# A nanobody against Immunity protein 50, mutation by mutation

The target is Immunity protein 50 from Actinopolymorpha.

Target sequence: MDESAVLFEGCRPWTEPGASAYEPELLDGRMLHFHEMDLQRIEIEPEQRRLTLWLRWHPDWLPEEIRDSPVARIEPHGARVVDWQEEPVEDLPPGVGREVCGVDFYPPNLLHFQSFNVAFTARVRRVSLAVLPTER

Starting nanobody, numbered sequentially along the chain: QVKLQESGGGLVQPGGSLRLSCASSVPISSFFFMGWYRQAPGKQRELVAGIFSGGRTFYADSVKGRFTISRDDAKNTVFLQMNSLTTEDTAVYYCNARRTVNLRRQSYWGQGTQVTVSS

Structure prediction before any mutation:
Amino acid sequence: MDESAVLFEGCRPWTEPGASAYEPELLDGRMLHFHEMDLQRIEIEPEQRRLTLWLRWHPDWLPEEIRDSPVARIEPHGARVVDWQEEPVEDLPPGVGREVCGVDFYPPNLLHFQSFNVAFTARVRRVSLAVLPTER
Amino acid sequence: QVKLQESGGGLVQPGGSLRLSCASSVPISSFFFMGWYRQAPGKQRELVAGIFSGGRTFYADSVKGRFTISRDDAKNTVFLQMNSLTTEDTAVYYCNARRTVNLRRQSYWGQGTQVTVSS
Repeated sequence: MDESAVLFEGCRPWTEPGASAYEPELLDGRMLHFHEMDLQRIEIEPEQRRLTLWLRWHPDWLPEEIRDSPVARIEPHGARVVDWQEEPVEDLPPGVGREVCGVDFYPPNLLHFQSFNVAFTARVRRVSLAVLPTER
Repeated sequence: QVKLQESGGGLVQPGGSLRLSCASSVPISSFFFMGWYRQAPGKQRELVAGIFSGGRTFYADSVKGRFTISRDDAKNTVFLQMNSLTTEDTAVYYCNARRTVNLRRQSYWGQGTQVTVSS
């Protein structure tokens, strides 16, 4: 099967030529840069096969054009985590370890996410991306 | 083989300056993070400064305004400029670099360089 089997909602499909999961394009044409953001939490709902990644721009990097929507949500559906890695957080100051360091899509259906201290790989069937004024 | 080599440590008077270097045997563009940790006797290792591949930097509160991290991709080197040093900065300083290879996180450490701030 080809890369287009995974559905993308709220953004340009990451399988298109020139597209990037790490610097995705919203449907209104705005570009996000996940390296400007911190991971707030990961919600895992195994029975619904859903992940929810809650991200927030670091205050020093929040773009003016998106200041009213400082939260990003990546929501993989039909999701199954196939690998999970954690680094020790000993001696880290508060707020360190959450920096987003990568969001990558590997066809046909692998999503790889990493923050400074946590990384995972999941198989997915659909990915929704939104920017929001608040978490939830 | 990834090798990280620190240099620039030594003995310095309070109020003095030192510049640490961390030379990498591979292009530093391959790392999503490089940083400096320090560990004083009897204390836990702590991250003092870091730089991410996107250009974002981190500084511990205890060193903000005194320390500056920078990178030179052409020299495969990360630097830590340390100004206005105090005895509280005495520690072994370690370079750390992190990357992902085949979807697996890899972390590399130098052997450390001693910084001693003393009259």

All structures and effects on binding described here are computed, not measured.

## Binder positions 56 and 103

The first mutant carries R56F in the nanobody's CDR2, and it is predicted to impair binding severely. In the starting design, R56 forms a salt bridge with target D38, hydrogen-bonds to the backbone of target M37, and lies against target H58, W61 and E99. The mutant cannot be placed reliably on the target, plausibly because phenylalanine supplies neither the charge nor the hydrogen bond. The starting design remains the incumbent, the best so far and the parent of the next mutant.

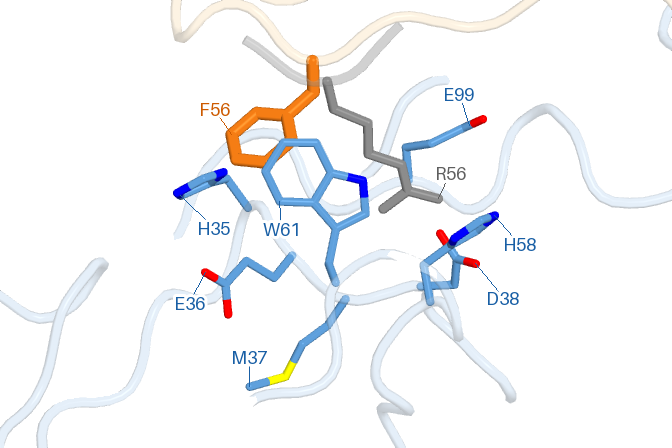
R56F is laid onto the incumbent's pose near target D38, H58, W61 and E99, with the old side chain gray, the new one orange and target residues blue. Throughout, dashed lines are the polar contacts of just the one model drawn; the text goes by what most predictions agree on, which may be fewer bonds.

With L103N in CDR3, predicted affinity is far lower. The leucine rests on target Y106 and H112, while its backbone hydrogen-bonds to target Q85. No trustworthy pose emerges for asparagine, whose polar amide is probably a poor cover for those rings.

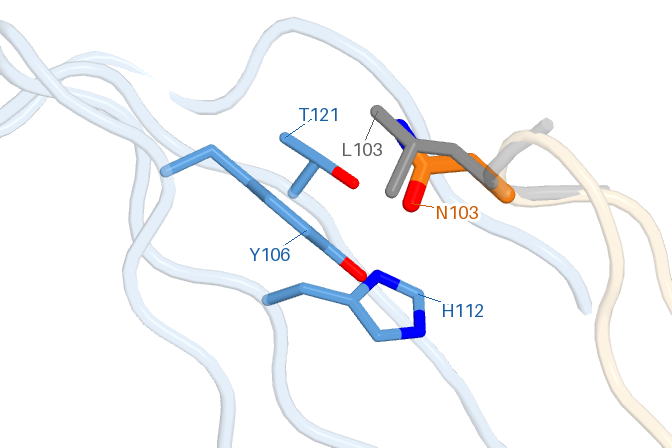
L103N is shown beside target Y106, H112 and T121.

L103S is predicted to be very harmful too. Serine is small and polar, and the binding mode again becomes uncertain. It could still make the backbone bond, so the lost nonpolar bulk is the likelier cause.

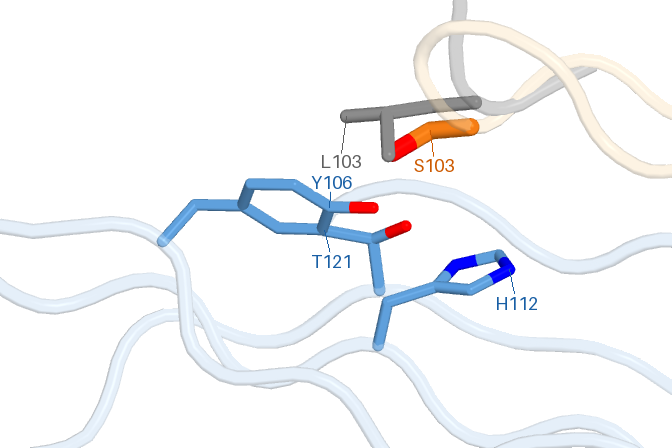
L103S is overlaid on the incumbent's pose near target Y106 and H112.

## Around target Q114 and F116

F32I in CDR1 and F52W in CDR2 come together, and the modelled interface deteriorates sharply. Binder F32 normally touches target C101 and Q114, and binder F52 touches target E99, C101 and F116. Removing one ring and enlarging the other may spoil their shared fit, but the pose is unreliable and neither mutation can be blamed individually.

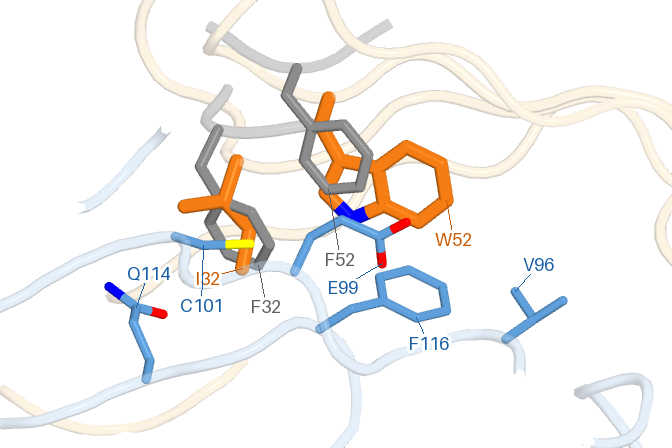
F32I and F52W appear with target E99, C101, Q114 and F116.

R105V in CDR3 is predicted to be deleterious. The arginine lies along target Q85 and A119 and hydrogen-bonds to target Q114 and the backbone of S115 and F116. Valine keeps the backbone bond to Q85 and touches Q85 and Q114, but offers no side-chain hydrogen bonds. Binder L103 also loses its bond to Q85, and a new contact between binder L47 and target V96 apparently does not compensate.

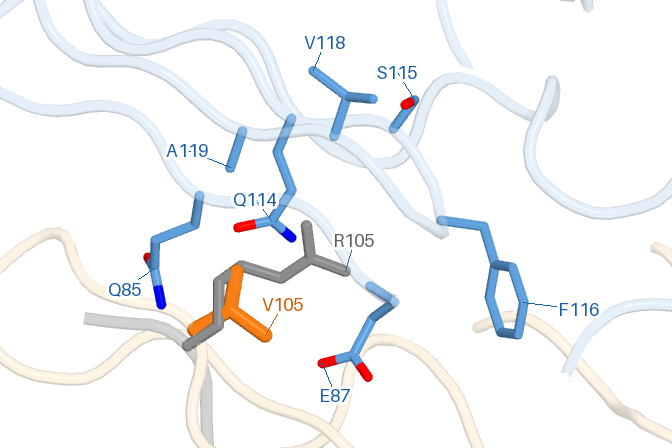
R105V is shown among target Q85, Q114, S115 and F116.

L103F is predicted to be neutral, so the incumbent stays. Phenylalanine preserves the backbone bond to target Q85 and the packing on Y106 and H112, and also reaches target L110. Set beside asparagine and serine, it suggests that this site needs a sizeable nonpolar group but accepts different shapes.

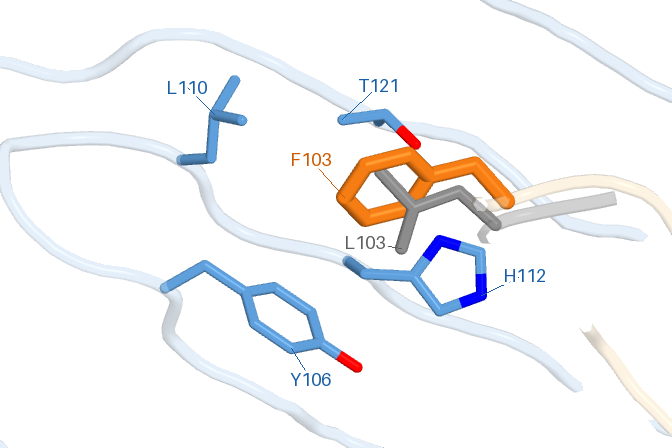
L103F is drawn with target Y106, L110 and H112.

Predicted affinity falls steeply with F33R in CDR1. The original ring sits against target F116, and the mutant has no dependable placement. A charged group is probably costly to bury against that nonpolar side chain.

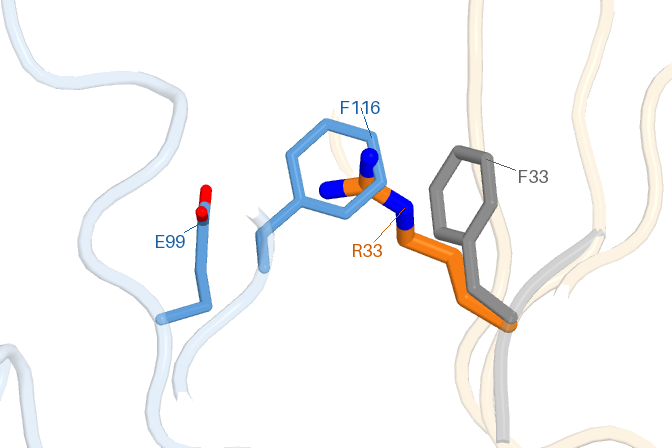
F33R is superimposed on the incumbent's pose near target E99 and F116.

R98K in CDR3 is predicted to be harmless, though it brings no gain and is not kept. Lysine leans on target F116 as arginine does, presumably through the hydrocarbon stretch they have in common.

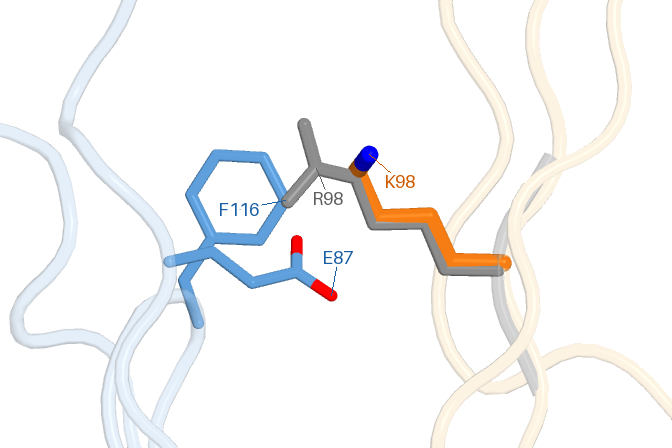
R98K appears beside target E87 and F116.

## The CDR2 patch and the base of CDR3

R56K is predicted to impair binding greatly. Lysine retains the positive charge that pairs with target D38, yet no convincing complex results. Charge alone therefore seems insufficient. Arginine's flat guanidinium group can donate hydrogen bonds in several directions while lying against rings such as target H58 and W61, which lysine's amine does less well.

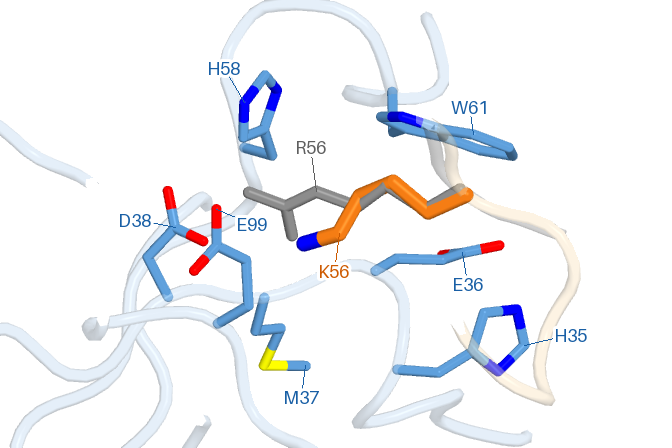
R56K is shown with target M37, D38, H58 and W61.

The pair F52M and R56A is predicted to be strongly deleterious, and its pose is uncertain. Methionine removes the ring that meets target C101 and F116, while alanine cannot reach target D38. The other results at binder position 56 make alanine a suspect, but this mutant does not separate the two effects.

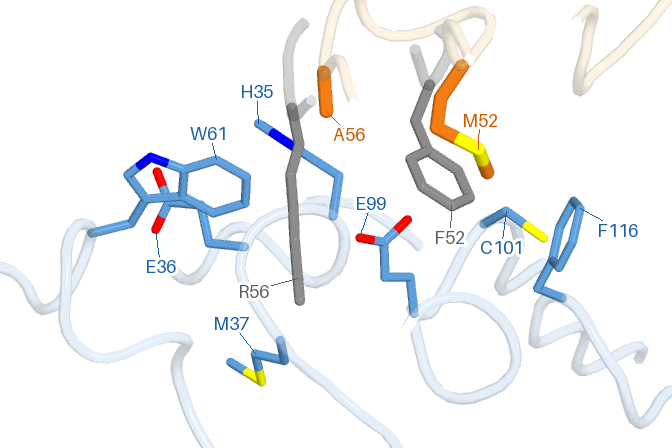
F52M and R56A appear near target M37, W61, E99, C101 and F116.

R98L leaves predicted affinity about where it was and is set aside. Leucine still meets target F116, so that contact seems to need no charge. Nearby, binder R105 gains contact with target E87 but loses A119 and its bond to the S115 backbone, and binder L103 loses its bond to target Q85.

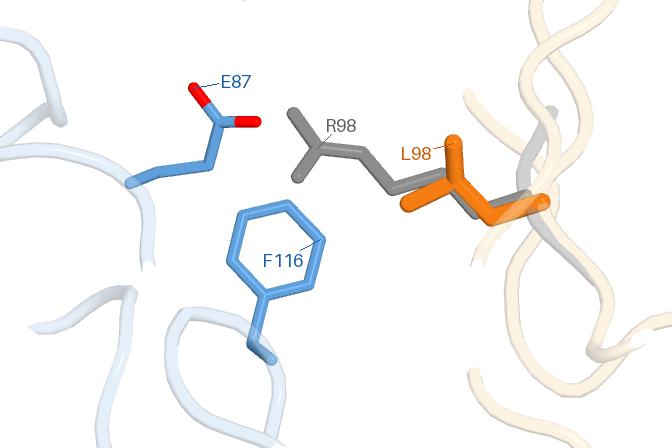
R98L is drawn next to target E87 and F116.

With R56Y, the modelled interface deteriorates badly. Tyrosine offers a ring and a hydrogen-bonding hydroxyl, but it cannot replace the salt bridge to target D38. As with phenylalanine, no reliable pose is found, so any structural explanation is tentative.

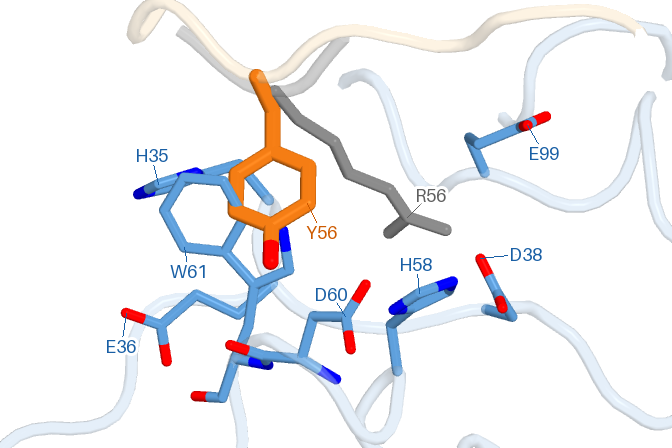
R56Y is laid onto the incumbent's pose among target D38, H58, W61 and E99.

F58I in CDR2 is predicted to improve binding, and this mutant becomes the incumbent. Phenylalanine rests on P93 and V96 in a target loop, whereas isoleucine only grazes target V96 and E99. The contacts do not explain the gain, a reminder that more packing need not make a better design.

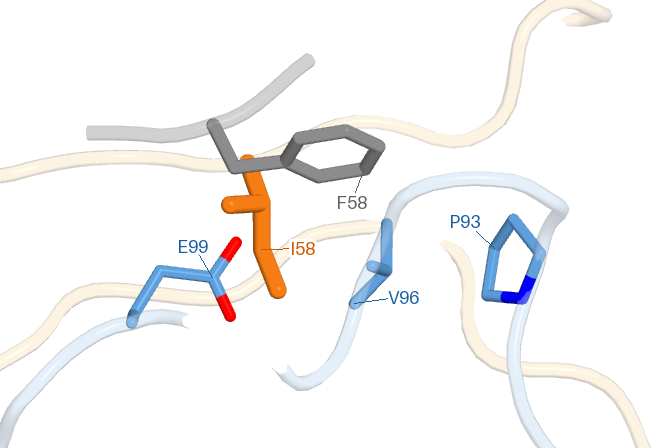
F58I is shown with target P93, V96 and E99.

## CDR3 along the target's strands

Adding L103M and R105M to the F58I incumbent is predicted to be beneficial, and both are carried forward. Binder M103 covers target Y106, L110 and H112, though its backbone bond to Q85 is gone. Binder M105 gives up arginine's side-chain hydrogen bonds, keeps its own backbone bond to Q85, and lies along target Q85, E87, Q114 and N117.

Elsewhere, binder R56 gains a salt bridge with target E99, binder R98 bonds to the backbone of target F116, and binder R104 picks up packing on target Q85, while binder L47 loses touch with target P93. Long, flexible methionines may mold well to this surface, but the credit belongs to the pair, since neither is tested alone.

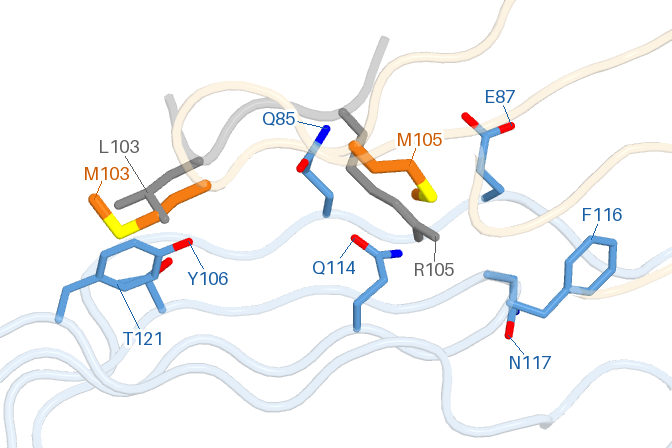
L103M and R105M appear with target Q85, E87, Y106, Q114 and N117.

R98K is tried again on this new incumbent, and now predicted affinity is higher, so it is kept. Lysine gives up the bond to the backbone of target F116, still rests on that residue, and forms a salt bridge with target E87. The same mutation was neutral earlier, when no such bridge appeared. Perhaps removing the positive charge at binder position 105 makes E87 a more attractive partner. A neutral mutation can deserve another look once its neighbors change.

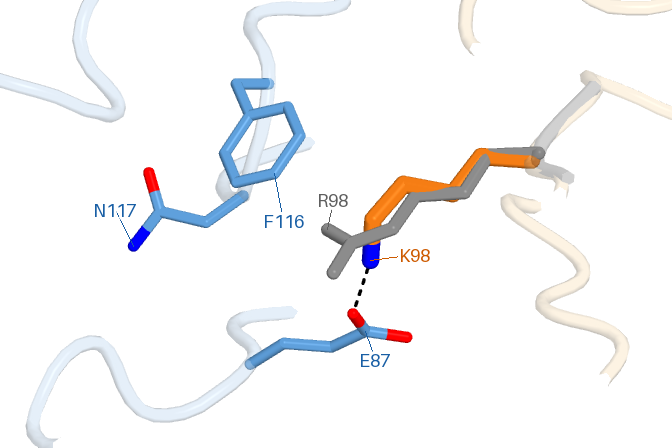
R98K is shown near target E87, F116 and N117.

## Contacts with target D38, Q114 and F116

R56L, made on the incumbent that now includes K98, is predicted to be very harmful. Here the arginine bridges to target D38 and E99, bonds to the backbone of target H35, and packs against H58, W61 and E99. Leucine keeps only the packing on H58 and E99, and binder Y37 also loses contact with target D91. This supports the idea that the site needs arginine's combination of charge, reach and shape.

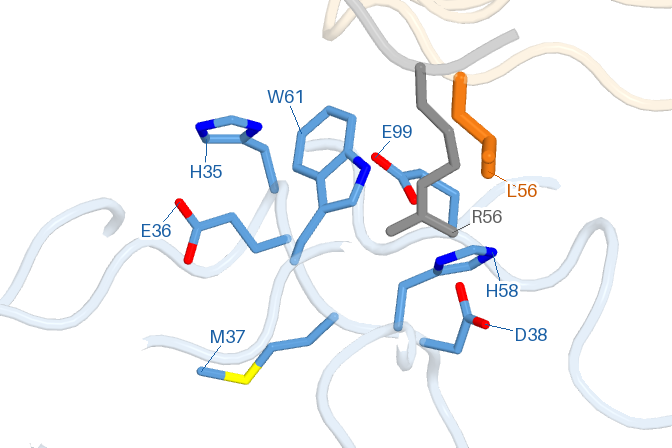
R56L is drawn among target H35, D38, H58, W61 and E99.

Combining F33N with T100L makes predicted affinity much lower. In the incumbent, F33 sits on target F116, while T100 touches target H112 and hydrogen-bonds to Q114. Asparagine removes the ring and leucine removes the hydroxyl. Either loss could matter, and with no credible pose or matching single mutants, the cause stays open.

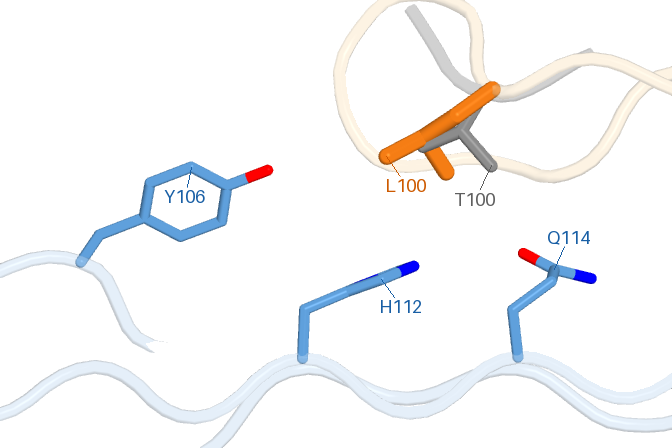
T100L appears beside target Y106, H112 and Q114.

## The whole interface

The best design carries F58I, R98K, L103M and R105M. It is predicted to bind far better than the starting nanobody, and its interface is modelled with confidence.

Final sequence: QVKLQESGGGLVQPGGSLRLSCASSVPISSFFFMGWYRQAPGKQRELVAGIFSGGRTIYADSVKGRFTISRDDAKNTVFLQMNSLTTEDTAVYYCNAKRTVNMRMQSYWGQGTQVTVSS

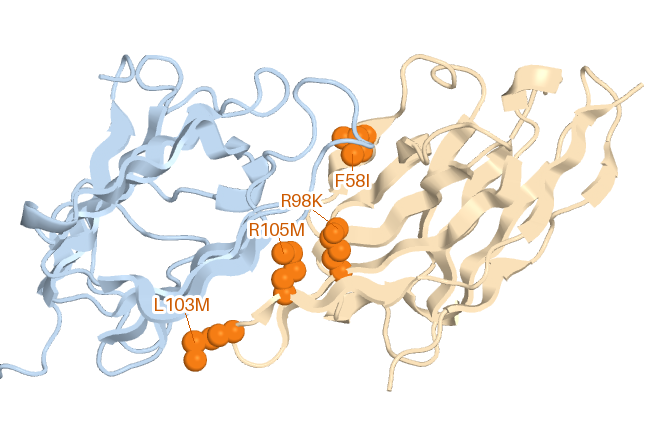
The final complex shows the target in pale blue and the binder in pale orange, with the side chains changed from the start as orange spheres.

The predictions favor arginine at binder position 56, where it meets acidic D38 and E99 and the rings of H58 and W61 on the target. Every replacement tried, even lysine, is strongly disfavored. They also favor leaving phenylalanine at binder position 33, against target F116. Binder F32, F52 and T100 look worth keeping around target C101 and Q114, although that evidence comes only from paired mutations.

In CDR3, the predictions favor a sizeable nonpolar residue at 103, with methionines at both 103 and 105 the best combination tried. Alongside them, lysine at 98 can pair with target E87. In CDR2, isoleucine is preferred to phenylalanine at 58, for unclear reasons. The model also uses binder R104 to bridge to target D83, and framework residues Y37, R45 and L47 to hold the target loop from D91 to P93, though none of these is tested by mutation. The changes to avoid, as predicted, are losing R56, putting arginine at 33, placing a small polar residue at 103, and shortening 105 to valine.